# Fitting an antibody to a staphylococcal BRO-N domain

How do you cover a greasy patch while also satisfying the charges around it? That is the problem posed by this site on a BRO-N domain-containing protein from Staphylococcus, where aromatic and aliphatic side chains lie beside glutamates and an arginine.

Target sequence: MIKQIFNDKEIRFIEKEDEYWAVAGDVAKVLGYSHTPHMTRLLDESEKAVHNVVTVKGKQNAVIILEIGIYEAIWNSRRDEAQEF

Starting antibody Fv: VH: QVQLVQSGAEVKKPGSSVKVSCKASGYTFTKYLINWVRQAPGQGLEWMGRVMPDAGGADYAEKFKKRVTITADKSTSTAYMELSSLRSEDTAVYYCARRDLSRGGSSYWGQGTLVTVSS VL: EIVLTQSPDFQSVTPKEKVTITCSANSAIVFFYWYQQKPDQSPKLWVHGATKLQSGVPSRFSGSGSGTDFTLTINSLEAEDAATYYCHHSDFLPSTFGGGTKVEIK

The predicted pose of the binder on its target:
């Protein structure tokens, strides 16, 4: 597990199948989504998965997304702002 | 199978604009980001920006943000990079590259387009 | 902006000798790559994920490092390895390349 800081918030990255995947909840916090599913439901199924993440509360299933999913989430946020007109 | 074919070399005068095309084939155009990278003679690679062909949005390097427009035409599977207010230091080879989905690098590049800016 | 600093700018190396290329970032990065470029050719993706060789890349190449310090190694230089090597990051905001390292056969 690799951690990286973006805009003073931590994003956790997990290596899976020779790819780096971000914990979707961390990305959602950085981008200002109130609920992670609001971000992830806009992404292709090939760009997201469920992964077991060990926390202080035990093992929890979390949605993880490929790097390309992060770019799509950023753009979806910008497009939603533009399309509100 | 995947191919990116760029438009031909151009000679431009300072102050003009250039629009380079990048025609994609062999894959679903709207599912992949297209990056634009340039290389001045004898110099290194310089990222200019990218477009998401599905949404049509683009991100730019700060250096180019005021002069570059990157677009995509879904109906022709073609990405475009337009650089305005050309200067002699914009003389470079301009590349398009497709971003890989699962690994994040760019395995597929166009052949490059030489743009020469001279008076 | 993340700045990638490659070292050295240039190496002239006897065949079969070891080549070491370094790339240092001014802040931690996750999405790190090496590209190989020969004269008059488009860059080729060579290493992804800092350590994983692309298909067709000879096993004499290896990538290492994480966070801010990355290394590309050629353990026994072959003539076909003479090229310029670029490090690259593609974190989800502006991406950048290192300045490049030109490797020549002595």
């Amino acid at each position: 597990m690799i951690k990286q800081i973006f805009n003073d918030k931590e994003i956790r990255f997990i290596e899976k199948e020779d790819e780096y995947w971000a914990v979707a909840g961390d990305v959602a916090k950085v981008l200002g989504y109130s609920h992670t599913p609001h971000m992830t439901r806009l992404l292709d199924e090939s760009e997201k998965a469920v992964h077991n993440v060990v926390t202080v509360k035990g093992k929890q299933n979390a949605v993880i997304i490929l790097e390309i999913g992060i770019y799509e989430a950023i753009w979806n946020s910008r497009r939603d702002e533009a399309q509100e007109f | 199978q995947v191919q990116l074919v760029q438009s031909g070399a151009e000679v431009k005068k300072p102050g003009s604009s250039v629009k380079v095309s990048c025609k994609a084939s062999g894959y679903t155009f709207t599912k992949y980001l297209i990056n634009w990278v340039r290389q001045a003679p004898g110099q290194g690679l310089e990222w200019m920006g990218r477009v998401m062909p599905d949404a049509g949005g683009a991100d730019y390097a700060e250096k180019f943000k005021k002069r570059v427009t990157i677009t995509a035409d879904k109906s022709t599977s073609t990405a475009y990079m337009e650089l305005s207010s050309l200067r002699s230091e914009d003389t470079a080879v301009y590349y398009c590259a497709r971003r890989d989905l699962s690994r994040g690098g760019s395995s597929y590049w166009g052949q490059g387009t030489l743009v020469t800016v001279s008076s | 902006e993340i700045v990638l600093t490659q070292s050295p700018d240039f190496q002239s190396v006897t065949p079969k000798e070891k080549v070491t290329i370094t790339c240092s970032a001014n802040s931690a990065i996750v999405f790190f790559y090496w590209y190989q470029q020969k004269p008059d050719q488009s860059p080729k993706l060579w290493v992804h994920g800092a350590t994983k060789l692309q298909s067709g890349v000879p096993s004499r190449f290896s990538g290492s490092g994480s966070g801010t310090d990355f290394t590309l190694t050629i353990n026994s230089l072959e003539a076909e390895d003479a090229a310029t090597y670029y490090c690259h990051h593609s974190d989800f905001l502006p991406s950048t390349f290192g300045g490049g390292t030109k490797v020549e056969i002595k």

Binder residues are marked HC (heavy chain) or LC (light chain) and numbered sequentially along each chain. Unmarked residues belong to the target. All structures and outcomes here are computed rather than measured, so real binding may differ.

At the start, the HC loops lie mainly against the target's helical residues I68, Y71, W75 and R78. The LC loops reach from Y71 across to strand residues such as Q4, F6 and F13.

1. Honestly, the HC G57→M plus LC P94→T mutant looks like an improvement in predicted binding. In CDR-H2, the glycine only grazes W75, whereas methionine lies against both W75 and R78, plausibly burying more surface. LC position 94 makes no lasting contact either way, and backbone hydrogen bonds from LC A28 to Q4 and LC S90 to Y71 disappear. Neither edit is tested alone, and both enter the running best.

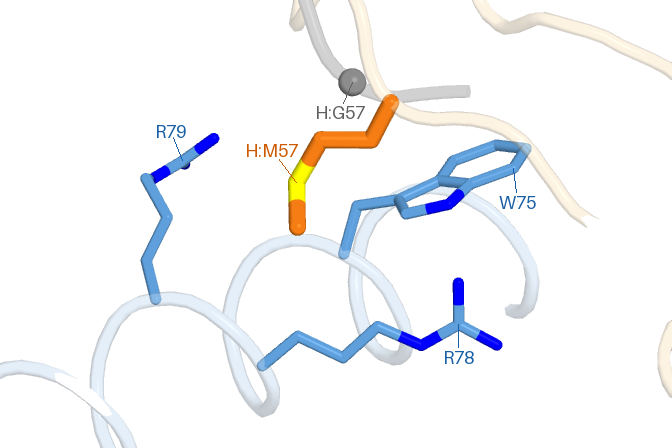
HC G57→M beside target W75, R78 and R79, with the old side chain gray, the new one orange and target residues blue. Each close-up shows one of several predicted models, with close polar atoms joined by dashes; the text counts only contacts that most of the models share.

2. It would seem that HC A55→Y with LC I29→H leaves predicted affinity lower. The tyrosine adds E72 to alanine's contact with W75, and the histidine trades a faint touch on Q4 for packing against I5. But the pose shifts, LC V30 loses F13 and Y20, and LC F31 loses E67. Those losses may outweigh the gains, and the pair is dropped.

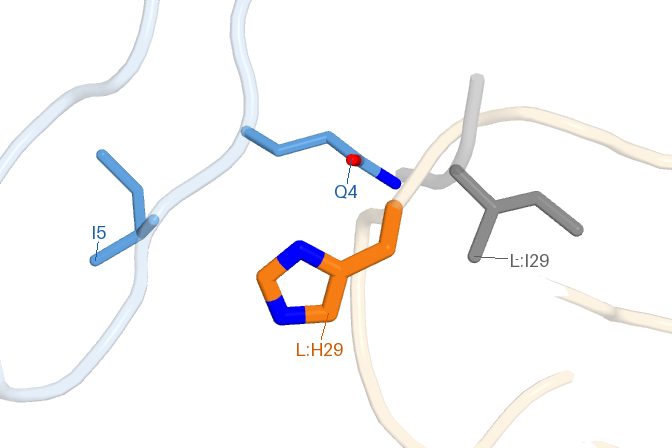
LC I29→H beside target Q4 and I5.

3. The HC R99→L plus HC L101→F variant is built from the running best and is predicted to bind neither more strongly nor more weakly. Leucine keeps arginine's contact with Y71 but gives up its salt bridge to E67. Phenylalanine extends HC position 101 from I68 onto E67 and Y71. Extra packing may offset the lost charge pair. Neither edit is kept.

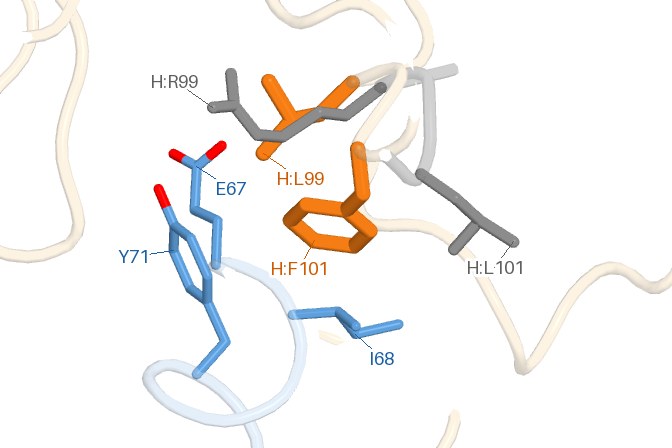
HC R99→L and HC L101→F with target E67, I68 and Y71.

4. The LC F92→N change is predicted to hurt binding. This CDR-L3 phenylalanine nestles among target F6, I11, V30, I70, Y71 and I74. Asparagine retains only F6 and adds a hydrogen bond to the I5 backbone, while HC R50 loses its bond to Y71. A small polar amide seems a poor filling for a hydrophobic pocket, and phenylalanine stays.

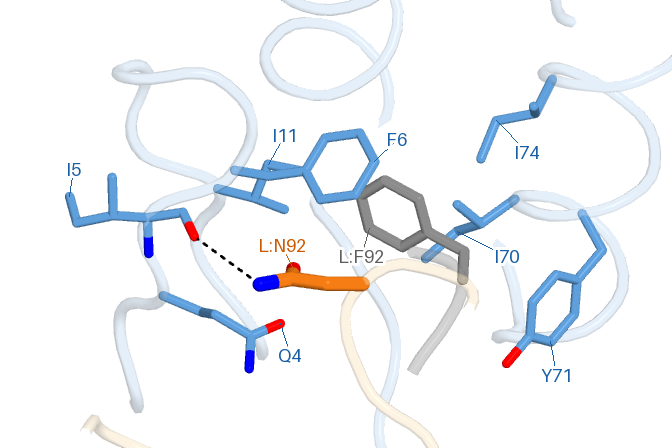
LC F92→N among target Q4, I5, F6, I11, I70, Y71 and I74.

5. Honestly, the HC A58→Y mutant looks like a wash in the predictions. Alanine and tyrosine both merely skim R78, so the ring apparently finds little to grip. Next door, HC M57 exchanges contact with R78 for Y71, and HC M52 picks up I68. The running best is unchanged.

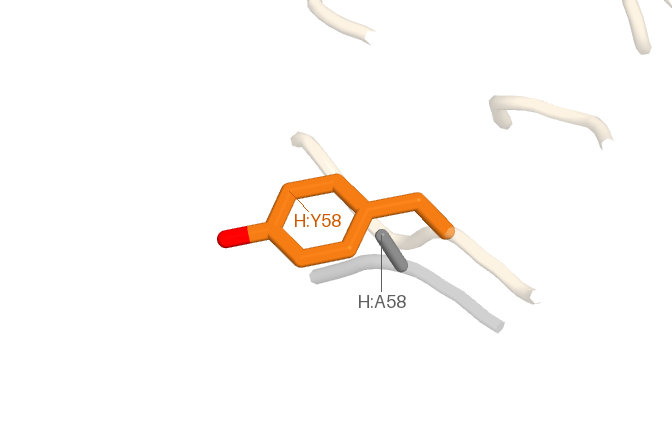
HC A58→Y, with no target residue near enough to draw.

6. It would seem that HC R50→S lowers the expected affinity. Arginine both rests against Y71 and hydrogen-bonds to it, while serine, probably too short to reach, makes no stable contact. LC F31 also loses touch with E67. Arginine is retained.

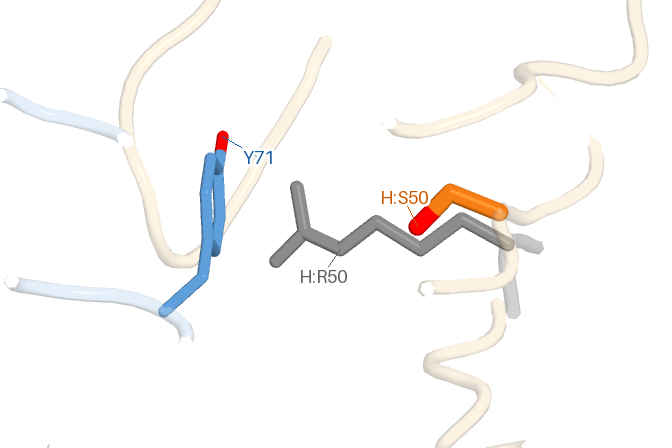
HC R50→S beside target Y71.

7. Built from the running best, the LC S90→W variant is modelled as the weaker binder. Serine hardly meets E67 and Y71, whereas tryptophan presses on both and hydrogen-bonds to E67. These added contacts do not explain the decline, though such a bulky ring may be hard to accommodate here. Serine stays.

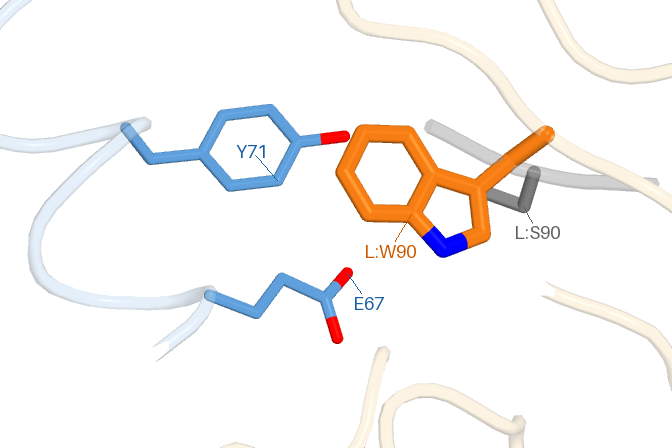
LC S90→W beside target E67 and Y71.

8. The LC F92→Y change hurts computed binding. Tyrosine keeps phenylalanine's contacts with F6, I70, Y71 and I74 but loses target I11 and V30. LC V30 also lets go of Y20, and LC D91 of F6. The only chemical difference is a hydroxyl, suggesting that the pocket has little tolerance for added polarity or length. The edit is discarded.

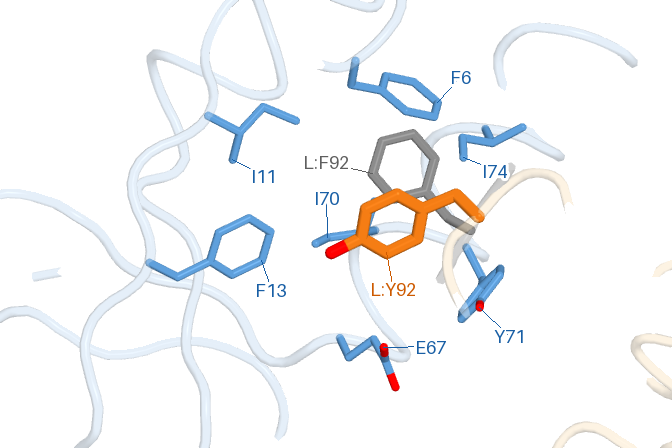
LC F92→Y among target F6, I11, F13, E67, I70, Y71 and I74.

9. Honestly, the LC F31→G plus LC L93→F mutant looks like a step backward for predicted binding. Glycine removes the CDR-L1 ring that covers F13, Y20 and E67. The new phenylalanine keeps leucine's contact with F6 and also reaches target V30 and I74. The lost ring probably matters more than the gained one, although the pairing prevents a firm assignment. Neither goes forward.

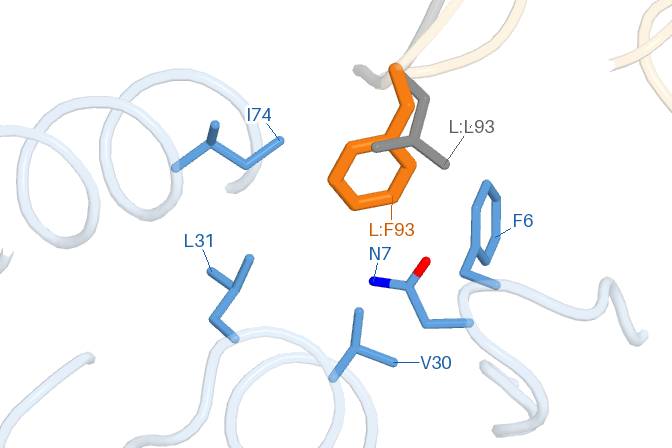
LC L93→F with target F6, N7, V30, L31 and I74.

10. It would seem that HC D59→T with LC V30→T leaves modelled affinity lower. The HC threonine forfeits aspartate's salt bridge to R78. The LC threonine holds on to I2 and Q4 and hydrogen-bonds to the K3 backbone, but loses valine's packing against F13 and Y20. The pose also shifts, and LC K52 parts from E15. Either edit could be responsible, and both are dropped.

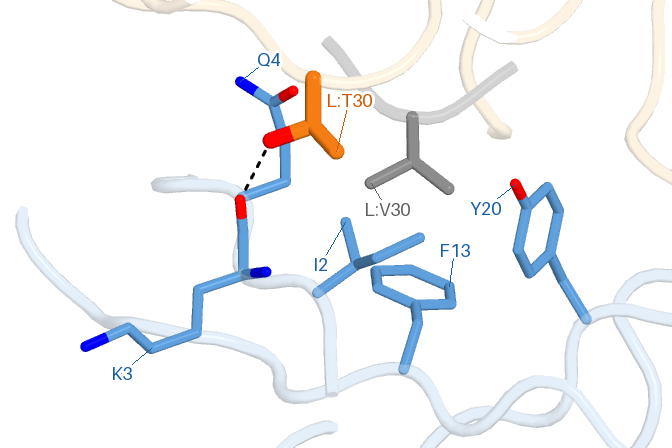
LC V30→T with target I2, K3, Q4, F13 and Y20.

11. The HC M57→N plus LC F92→I variant, made from the running best, is predicted to be the weaker binder. Asparagine keeps methionine's contact with R78 but loses W75. Isoleucine still meets F6, I70 and I74, yet misses target I11, V30 and Y71. Both edits shrink nonpolar coverage, which a new salt bridge from HC D54 to R79 apparently cannot repay. The running best stands.

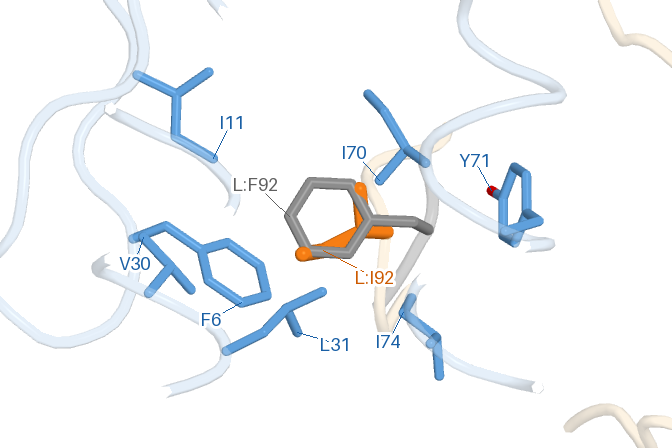
LC F92→I among target F6, I11, V30, L31, I70, Y71 and I74.

12. The combined HC G104→S and LC L93→I change is predicted to help binding. Serine loses glycine's slight touch on E67, and isoleucine sits against F6 just as leucine does. The visible gain is nearby, where HC L101 now leans on E67 and Y71. A subtle resettling of the loops could explain this, though neither edit can be credited alone. Both join the running best.

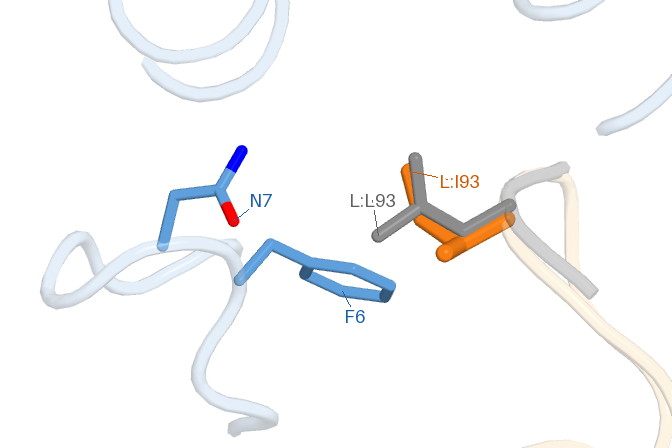
LC L93→I beside target F6 and N7.

13. Honestly, the LC A28→G plus LC I29→V mutant looks like a large step backward in the predictions. Alanine brushes K3 and Q4, glycine only Q4, and shortening isoleucine to valine reduces its packing against Q4 to a graze. Such small contact changes hardly explain so large a drop, though a floppier CDR-L1 might contribute. The pair is discarded.

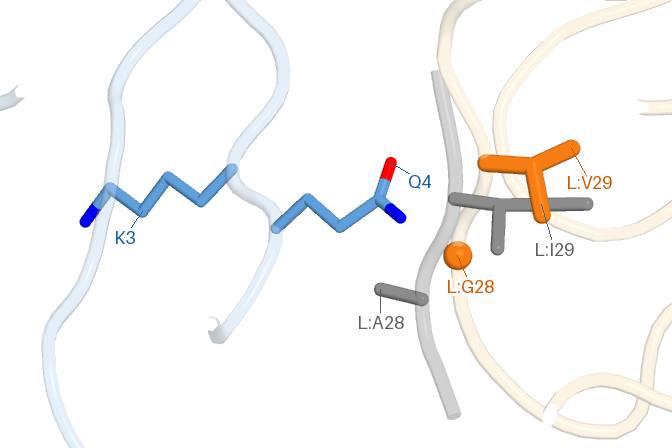
LC A28→G and LC I29→V beside target K3 and Q4.

14. It would seem that LC D91→N leaves predicted affinity lower. Asparagine preserves the contact with F6 and the backbone hydrogen bond to Y71, but loses aspartate's hydrogen bond to Q4. The LC V30 backbone releases Q4 too. A carboxylate is probably the better acceptor for this glutamine, and aspartate stays.

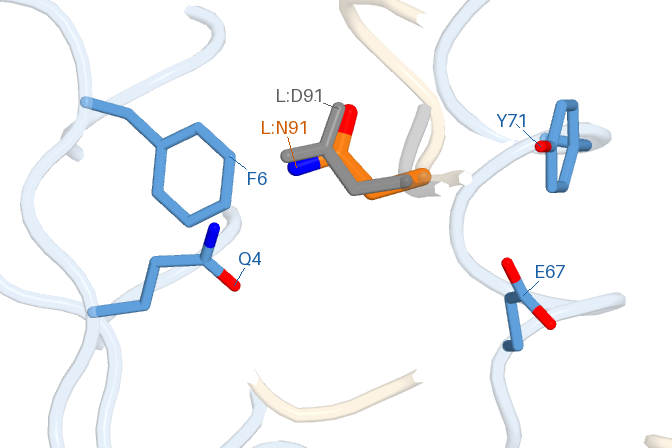
LC D91→N with target Q4, F6, E67 and Y71.

15. The HC R103→S plus LC I29→V variant starts from the running best and is computed to be the weaker binder. Serine still touches E19 but lacks the backbone hydrogen bond seen with arginine. Valine again loosens the packing against Q4, only skimming it and I2. Its presence in two unfavorable pairs makes valine a suspect, though it is not isolated in either. Neither edit is kept.

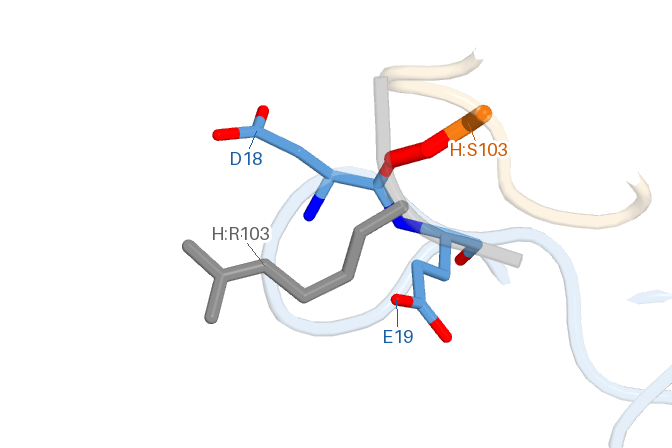
HC R103→S near target D18 and E19, with the old binder laid onto the new pose.

16. The HC F29→S change greatly helps predicted binding. Neither residue at this CDR-H1 position makes a lasting target contact. Elsewhere, LC K52 swaps its salt bridge with E15 for a hydrogen bond to the D18 backbone, and HC L101 loses E67. The contacts do not account for the gain. This phenylalanine usually tucks inside an antibody, so removing it might reshape the loop. Serine enters the running best.

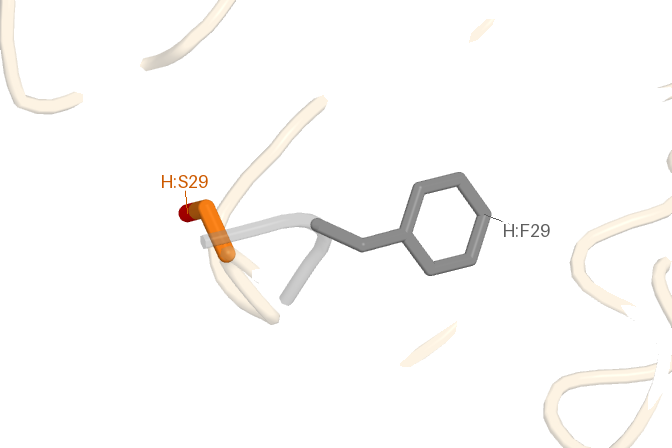
HC F29→S, with no target residue close enough to appear.

17. Honestly, the HC A58→E mutant looks like a wash for expected binding. Like alanine, glutamate only brushes R78, and no salt bridge forms despite the opposite charges. Together with the tyrosine result, this suggests that the side chain here contributes little to the interface. Alanine stays.

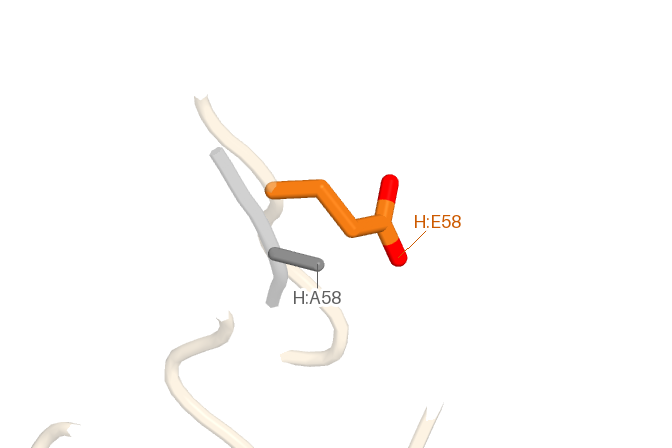
HC A58→E, with no target residue within drawing range.

The overall best is mutant 16, which carries HC F29→S, HC G57→M, HC G104→S, LC L93→I and LC P94→T. It is predicted to bind far better than the starting design, and its interface is modelled with confidence.

Final sequence: VH: QVQLVQSGAEVKKPGSSVKVSCKASGYTSTKYLINWVRQAPGQGLEWMGRVMPDAGMADYAEKFKKRVTITADKSTSTAYMELSSLRSEDTAVYYCARRDLSRSGSSYWGQGTLVTVSS VL: EIVLTQSPDFQSVTPKEKVTITCSANSAIVFFYWYQQKPDQSPKLWVHGATKLQSGVPSRFSGSGSGTDFTLTINSLEAEDAATYYCHHSDFITSTFGGGTKVEIK

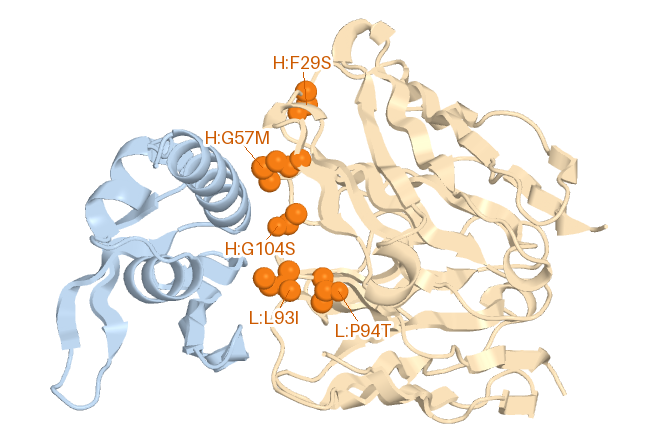
The whole final complex, with the target pale blue, the binder pale orange and side chains that differ from the start as orange spheres.

## What this target wants

The predictions favor phenylalanine at LC position 92, filling the hydrophobic pocket formed by target F6, I11, V30, L31, I70, Y71 and I74. Around it, they favor nonpolar coverage: LC V30 and LC F31 over F13 and Y20, LC I93 against F6, and HC M57 across W75 and R78. Evidence for those four comes from paired edits.

Among polar contacts, the clearest preferences are the long reach of HC R50 to Y71 and the carboxylate of LC D91 at Q4. The best design also keeps LC I29 against Q4 and salt bridges from HC D59 to R78 and HC R99 to E67, though extra packing may substitute for the latter. Away from the contact surface, serine is strongly favored over phenylalanine at HC position 29, for reasons that remain unclear.

The predictions argue against polar groups at LC position 92, tryptophan at LC position 90 and trimming the side chains of CDR-L1. Added contacts alone are no guarantee of a gain, particularly when the existing ones along the target's strands come loose.